The target was the pyrroloquinoline quinone biosynthesis peptide chaperone PqqD, from a Vulcanimicrobiota bacterium.

Target sequence: MTAPSRPQLGKGVKLRHDRDGGVMLLVPEGALVLNPPAAMALGLVDGKRTLSEIVDAVVERFDVAPDRAADDIGTLLDRLAERGFILPAANEAS

Starting nanobody, numbered sequentially along the chain: QVQLQESGGGLVQAGGSLRLSCAASGSISSGDYMGWYRQAPGKQREFVAISSSGSKYLAGSVKGRFTISRDNAKNTVYLQMNSLEPEDTAVYYCNVEMPEGKYWGQGTQVTVSA

Predicted complex (target, then binder):
């Protein structure tokens, strides 16, 4: 797990909600289609919440094993951080 | 490239059970997501469940009543629906999510009578 402890979306990265209830992550290279748990998780990426708080919210909203949600969300955030789409908040960059 | 065939829908009384099946043709890895969405008349399509590599996510509205399972050898995903209520009435769509996009079945009707 290399994702920041209080992740925020990178510059030029934002969520887009379509008319059919789908959610995409808009990045400089295009758009990434998200399933509902991933969309919720990324919607909570605000530079203020920890990974644990994001996981807890997803587990509250969805019926999912907590350790599976933690692994899935951590992996998602790690992959996005490697591409510069997820950054640490300024006060946690140390 | 992926074609989906749903089955198992039908009419059932409230409190009853149904099991939906969706067989996929084509190459699907265990890491790709297979799952179910539903659409009631006059409403937007809503998420029900997805499964991938041991992870299972279900909507909170079906918690404790529905379960999802997957047979990777048969490229088939199942939705076990217990304790059905009239509000579960909808067309249920099988869904596969792969890096290149989403694939949808034609849907199977589930009707729950009071």
């Amino acid at each position: 797990m290399t994702a920041p402890s209080r992740p925020q979306l990178g510059k030029g990265v934002k969520l887009r909600h379509d008319r059919d209830g789908g959610v995409m992550l808009l990045v400089p290279e295009g758009a990434l289609v998200l399933n509902p748990p991933a969309a919720m998780a990324l919607g909570l990426v605000d530079g203020k919440r920890t990974l644990s708080e994001i996981v807890d919210a997803v587990v509250e909203r969805f019926d999912v094993a907590p350790d599976r949600a933690a692994d899935d969300i951590g992996t998602l955030l790690d992959r996005l951080a490697e591409r510069g789409f997820i950054l640490p908040a300024a006060n946690e960059a140390s | 490239q992926v074609q989906l065939q749903e089955s198992g829908g039908g009419l059932v009384q409230a409190g009853g059970s149904l099991r939906l099946s969706c067989a996929a043709s084509g190459s699907i890895s265990s890491g790709d997501y297979m799952g179910w969405y539903r659409q009631a008349p006059g409403k937007q399509r809503e998420f029900v469940a997805i499964s991938s590599s041991g992870s299972k996510y279900l909507a909170g509205s079906v918690k404790g009543r529905f379960t999802i399972s997957r047979d990777n050898a048969k490229n088939t995903v199942y939705l076990q629906m217990n304790s059905l209520e009239p509000e579960d009435t909808a067309v249920y769509y099988c869904n596969v999510e792969m890096p290149e996009g989403k694939y949808w079945g034609q849907g199977t009707q589930v009707t729950v009578s009071a």

Every structure and every change in binding described here came from a computer model's assessment of predicted interfaces, and none was measured.

## Mutant 1: Asparagine at 55

The first swap, S55->N in the binder's CDR2, was expected to reduce affinity sharply. The serine had hydrogen-bonded to the target's D72, and with asparagine the nanobody could not be placed reliably. An amide can also donate a hydrogen bond, so its extra size may have been the trouble.

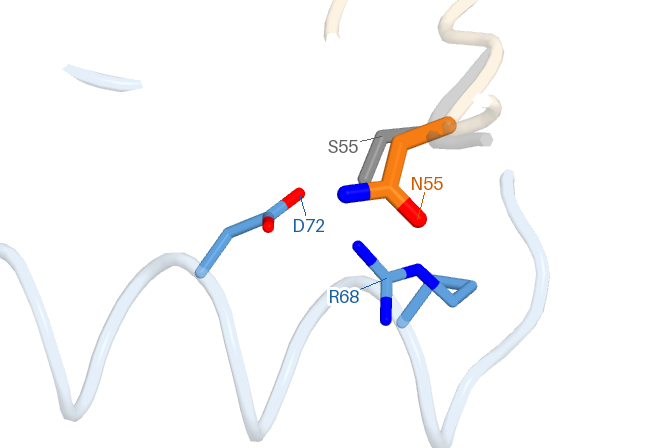
S55->N laid onto the earlier pose beside target R68 and D72, with the old side chain gray, the new one orange and the target's residues blue. Dashes in these pictures mark polar contacts in a single prediction; the text counts only contacts that most of the models share.

## Mutant 2: Glutamine at 97

With E97->Q in CDR3, predicted binding was essentially unchanged. The glutamate had rested against target N35, whereas the glutamine hydrogen-bonded to the backbone of target V33. One contact apparently compensated for the other, and the starting design remained the current lead.

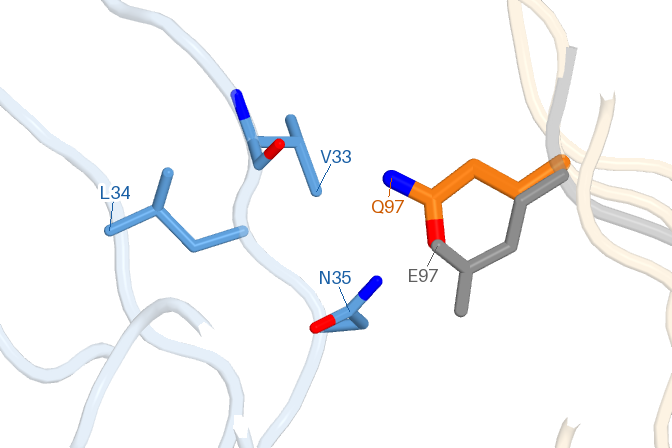
E97->Q with target V33, L34 and N35.

## Mutant 3: Isoleucine at 57

The predicted effect of Y57->I in CDR2 was strongly negative. The tyrosine had lain against the target's P37, F62, V64 and D72, and also hydrogen-bonded to D72. Isoleucine is hydrophobic but shorter and has no hydroxyl, which may explain why no dependable complex emerged.

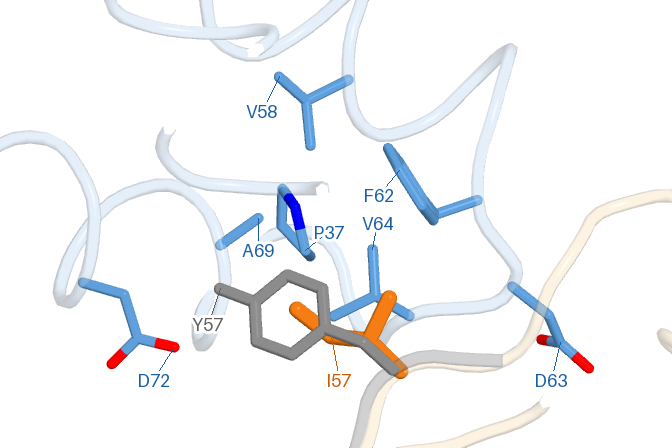
Y57->I laid onto the earlier pose, among target residues including P37, F62, V64 and D72.

## Mutant 4: Asparagine at 57

Y57->N was predicted to bind far more weakly, and its placement was uncertain. Asparagine offered a polar group, but probably lacked both the reach to target D72 and the broad face needed to cover P37, F62 and V64.

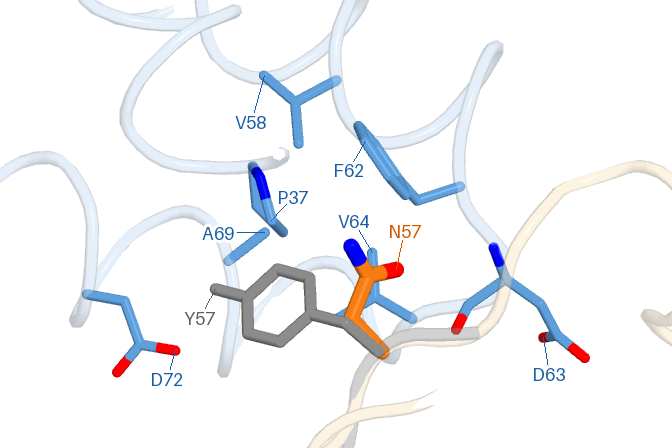
Y57->N laid onto the earlier pose, near target P37, F62, V64 and D72.

## Mutant 5: Aspartate at 55

Predicted binding fell steeply with S55->D, which gave no trustworthy pose. The swap replaced a hydrogen-bond donor to target D72 with a negative charge. Repulsion could have contributed, but neutral asparagine had fared badly too, suggesting a need for serine's compact hydroxyl.

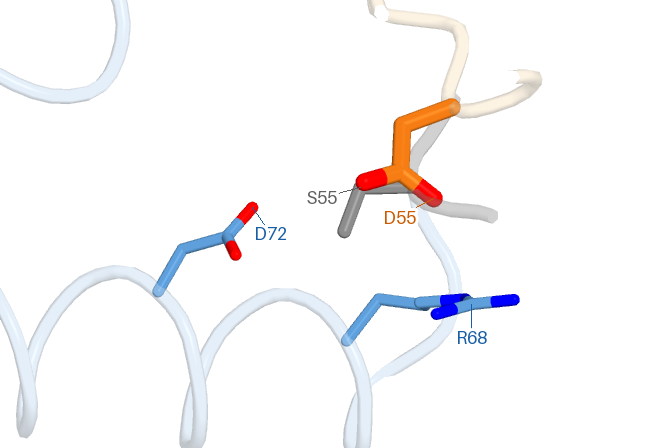
S55->D with target R68 and D72.

## Mutant 6: Valine at 100

E100->V in CDR3 was expected to enhance affinity, and this mutant became the current lead. Neither side chain made lasting contact with the target, so the contacts did not explain the gain. Removing a negative charge or altering the loop's preferred shape might have helped indirectly.

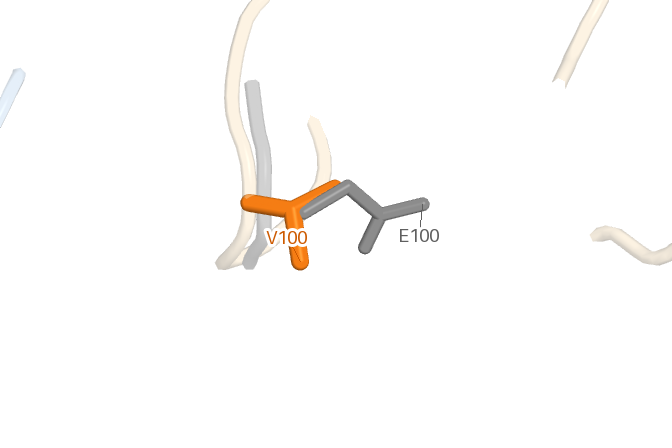
E100->V, with no target residue close enough to be drawn.

## Mutant 7: Positions 55, 57 and 58

For S55->A + Y57->R + L58->Y, all in CDR2, predicted binding was greatly reduced relative to the current lead. The swaps removed the hydroxyls that had bonded to target D72. They also replaced L58, which had leaned on target D63 and shared a backbone hydrogen bond with it. No convincing complex formed, and the blame could not be assigned to any one swap.

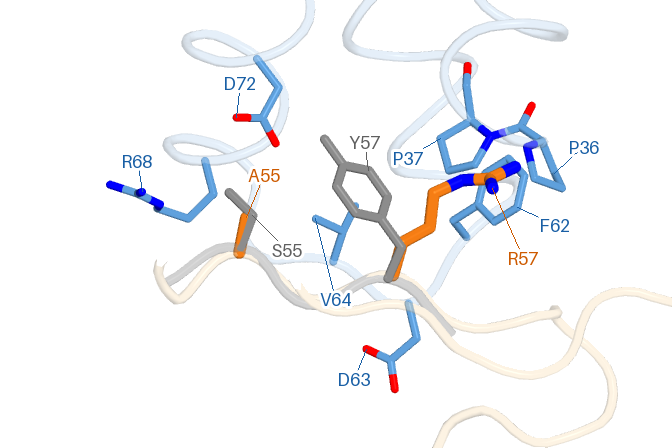
Y57->R and S55->A laid onto the earlier pose, with target residues including P37, F62, V64 and D72.

## Mutant 8: Glutamate at 56

K56->E in CDR2 had a large negative predicted effect. The lysine had only grazed target D63 and V64, yet the mutant had no reliable pose. Direct contacts explained little, although reversing the charge on a loop facing the acidic D63 and D72 could have been unfavorable.

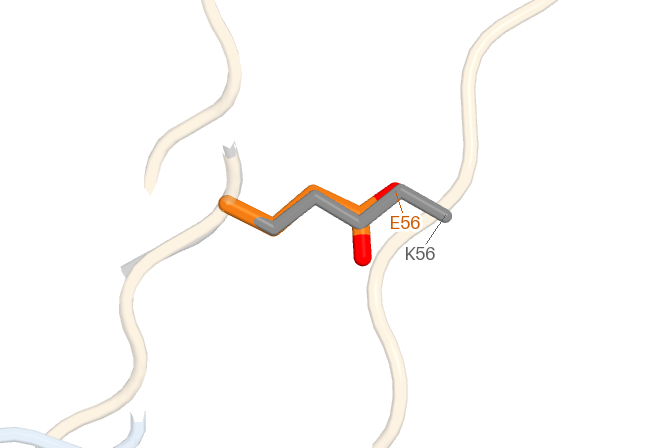
K56->E laid onto the earlier pose, with no target residue near enough to show.

## Mutant 9: Position 97 revisited

E97->Q, now made alongside V100, was expected to reduce affinity. The nanobody was modelled in a different pose, with Q97 against target L51, where E97 had met N35. A swap that had been neutral earlier thus behaved differently in this background, and the loss may have reflected the whole rearrangement.

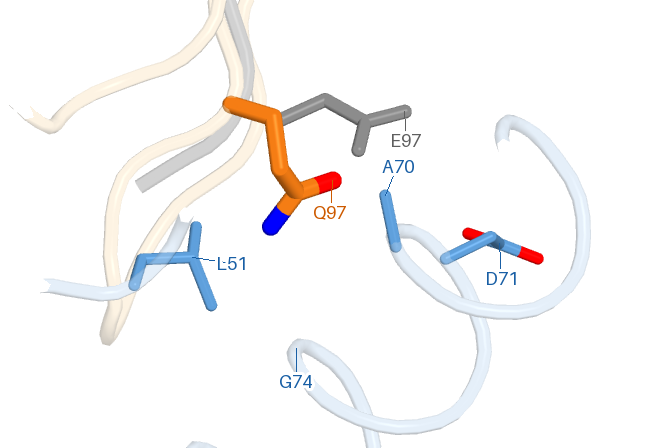
E97->Q with the old binder laid onto the new pose, near target L51, A70, D71 and G74.

## Mutant 10: Positions 55, 58 and 97

The combination S55->Y + L58->V + E97->D was predicted to bind much more weakly. It put a bulky ring where serine had bonded to target D72, and shortened the side chains that had met target D63 and N35. The model could not settle on a complex. That fitted the earlier sensitivity of position 55, though the other swaps might have contributed.

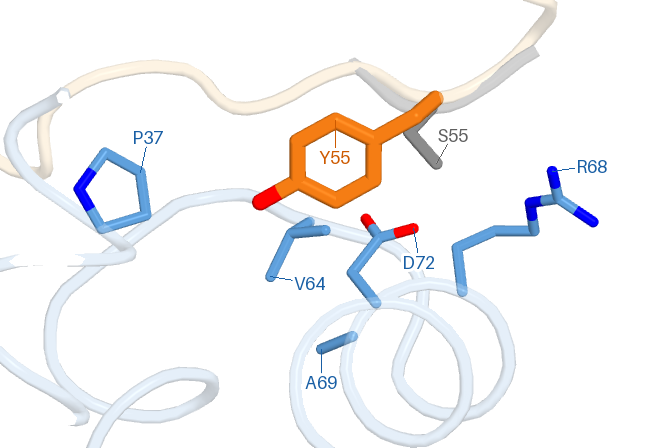
S55->Y laid onto the earlier pose, with target P37, V64, R68, A69 and D72.

## Mutant 11: Positions 56, 58 and 102

K56->P + L58->R + K102->E was expected to reduce affinity severely, and it left the pose in doubt. Proline could have distorted the CDR2 backbone near L58's hydrogen bond to target D63. In CDR3, the lysine that had lain against target V33 became an acid. The individual effects could not be separated.

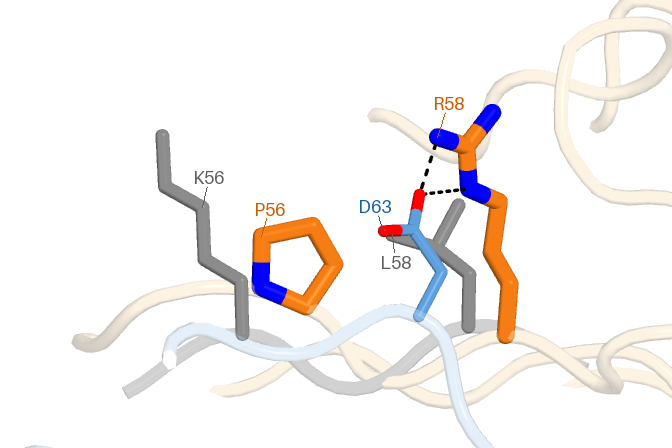
L58->R and K56->P with target D63.

## Mutant 12: Arginine at 54

Predicted binding improved with G54->R in CDR2. The glycine had only brushed target R68, whereas the arginine reached a salt bridge with D71 on the target's helix. It also came close to the positive charge of R68, but the attraction apparently outweighed that repulsion. R54 joined V100 in the current lead.

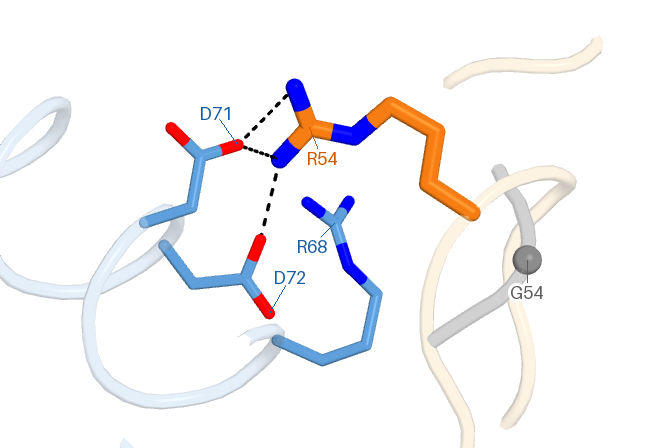
G54->R with target R68, D71 and D72.

## Mutant 13: Position 56 revisited

When K56->E was repeated with R54 present, the predicted effect was again strongly negative. The lysine's contact with target D63 and V64 had still been marginal, and the mutant again lacked a credible pose. The added arginine did not make up for this swap.

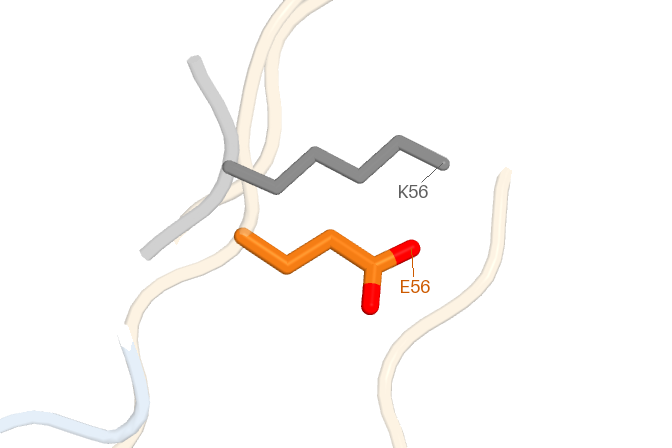
K56->E, with no target residue within drawing range.

## Mutant 14: Positions 33, 56 and 58

Y33->W + K56->D + L58->M was predicted to bind more weakly than the current lead. In CDR1, tryptophan skimmed target N35 and D72 just as tyrosine had. D56 stayed at the fringe of target D63 and V64, while M58 kept the packing and backbone bond with D63.

These unchanged contacts did not account for the loss. Losing the lysine was a plausible cause, given the glutamate mutants, but here an acid at 56 still allowed a defined complex.

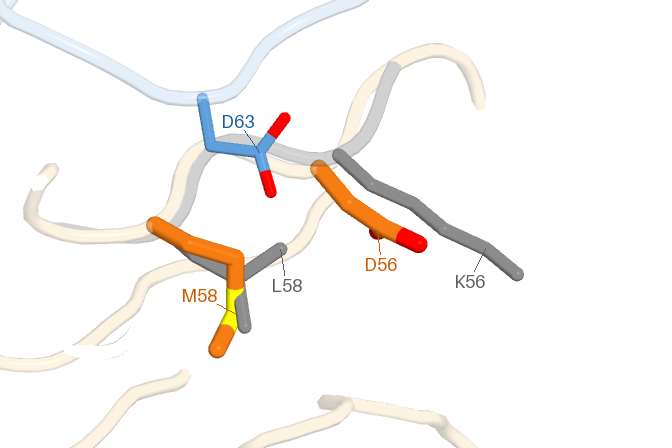
L58->M and K56->D with target D63.

## Mutant 15: Positions 33, 50 and 55

With Y33->R + I50->A + S55->Q, predicted binding dropped a long way and no reliable arrangement was found. Y33 had been peripheral, but I50 in CDR2 had packed against target N35 and P37, and S55 had bonded to D72. Alanine may have left a gap and glutamine may have been too long, though neither was tested alone.

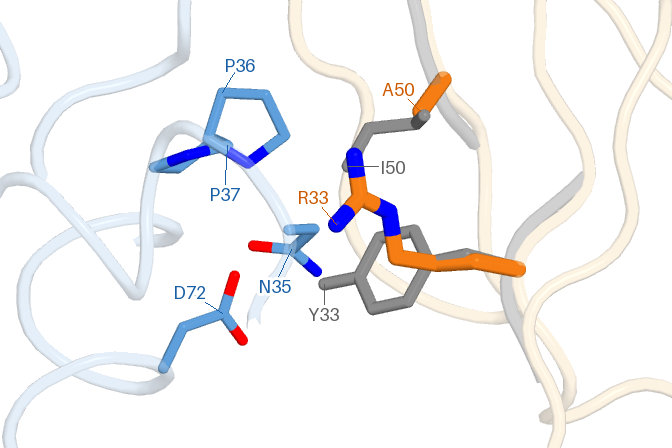
I50->A and Y33->R laid onto the earlier pose, with target N35, P36, P37 and D72.

## Mutant 16: Phenylalanine at 57

Y57->F was expected to reduce affinity drastically. In the current lead, the tyrosine had touched target P37, V64 and D72 and hydrogen-bonded to D72. Phenylalanine kept the ring and lacked only the hydroxyl, yet it gave no dependable pose. This was the clearest sign that the hydrogen bond mattered, and it fitted every other replacement at 57.

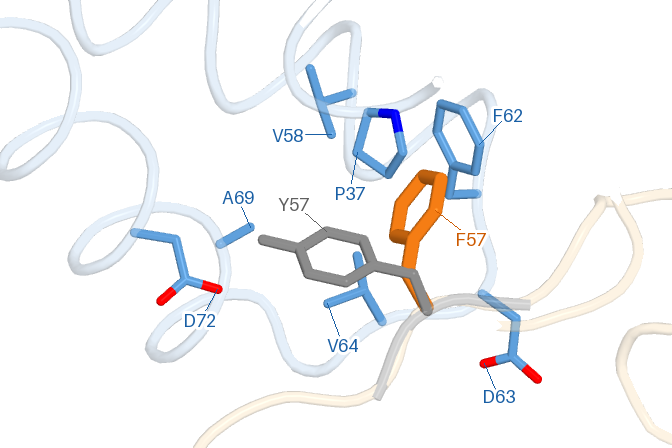
Y57->F laid onto the earlier pose, with target residues including P37, V64 and D72.

## Mutant 17: Positions 33, 99 and 101

The predicted effect of Y33->W + P99->E + G101->R was positive, and all three swaps were carried into the current lead. In CDR3, P99 had made no persistent contact. E99 lay against target L32, formed a backbone hydrogen bond with V33 and made a salt bridge with R83. Unlike proline, glutamate has a backbone NH, which may have helped the loop pair with this target strand.

W33 now packed against target D72, while R101 only grazed V33, which the glycine had not reached. Elsewhere, binder Y57 gained contact with target A69, and binder E97 with N35. E99 made the most visible difference, but no mutant isolated its contribution.

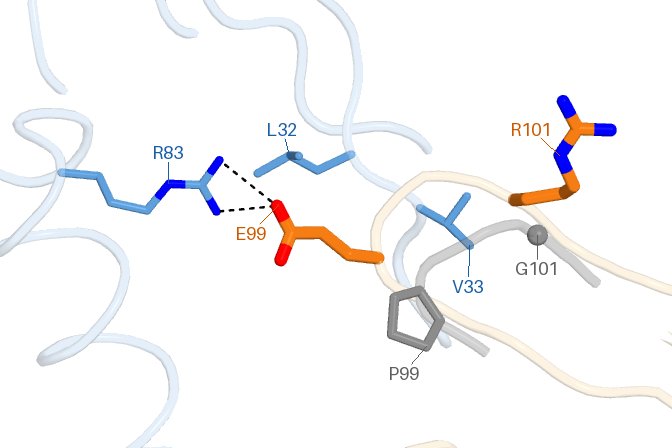
P99->E and G101->R with target L32, V33 and R83.

## Mutant 18: Positions 58, 97 and 98

L58->K + E97->Q + M98->G left predicted binding about the same, so the current lead was kept. K58 preserved the packing and backbone bond with target D63 and added a salt bridge to it. Q97 stayed against target V33, and traded contact with N35 for a hydrogen bond to the L34 backbone. G98, like the methionine, hardly met V33. The new polar contacts may have been offset by the cost of shedding water or by a more flexible CDR3.

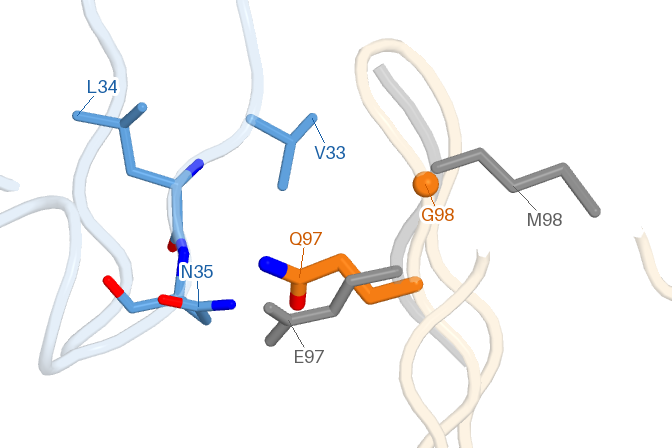
E97->Q and M98->G with target V33, L34 and N35.

## Mutant 19: Tryptophan at 98

M98->W in CDR3 was expected to reduce affinity, and it was not kept. The methionine's faint contact with target V33 disappeared. More tellingly, the neighboring E99 lost its packing on target L32, its backbone bond with V33 and its salt bridge with R83. The bulky ring probably shifted the loop away from the target.

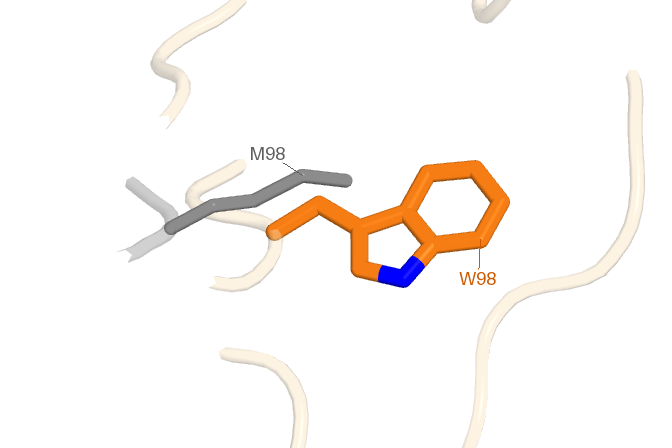
M98->W, with no target residue close enough to appear.

## What the predictions favored

The best design overall was mutant 17, which carried Y33->W + G54->R + P99->E + E100->V + G101->R. It was predicted to bind far more tightly than the starting nanobody, with a confidently modelled interface.

Final sequence: QVQLQESGGGLVQAGGSLRLSCAASGSISSGDWMGWYRQAPGKQREFVAISSSRSKYLAGSVKGRFTISRDNAKNTVYLQMNSLEPEDTAVYYCNVEMEVRKYWGQGTQVTVSA

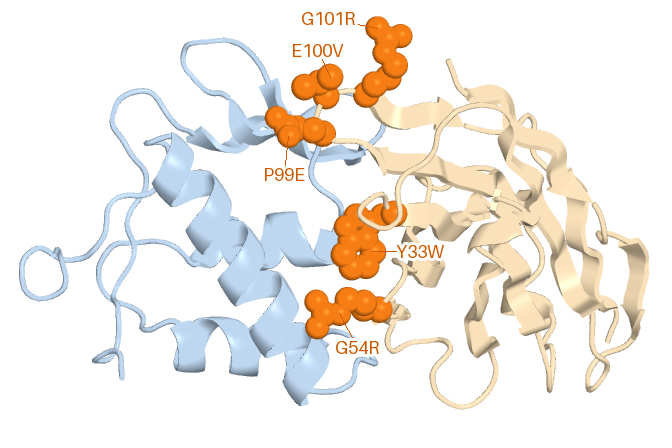
The whole final complex, with the target pale blue, the binder pale orange and the side chains that differ from the start as orange spheres.

The predictions favored a binder anchored on target D72 by a small hydroxyl at 55 and a tyrosine at 57, whose ring also covered target P37, F62, V64 and A69. Around these, the binder's Y37, F47 and I50 supplied aromatic and aliphatic packing over target N35, P36, P37 and F62, and W33 rested on D72. Position 58 bonded to target D63 through its backbone, a contact that leucine, methionine and lysine all maintained.

Beyond that core, the model preferred arginine at 54, reaching target D71, and valine over glutamate at 100. It also favored a CDR3 lying along target L32 and V33, with E97 and K102 against V33 and a glutamate at 99 reaching R83, although that glutamate was only tested alongside other swaps.

The changes to avoid, according to the predictions, were replacing S55 or Y57, even with close relatives, exchanging K56 for an acid, and putting a bulky ring at 98, where it could dislodge the neighboring contacts.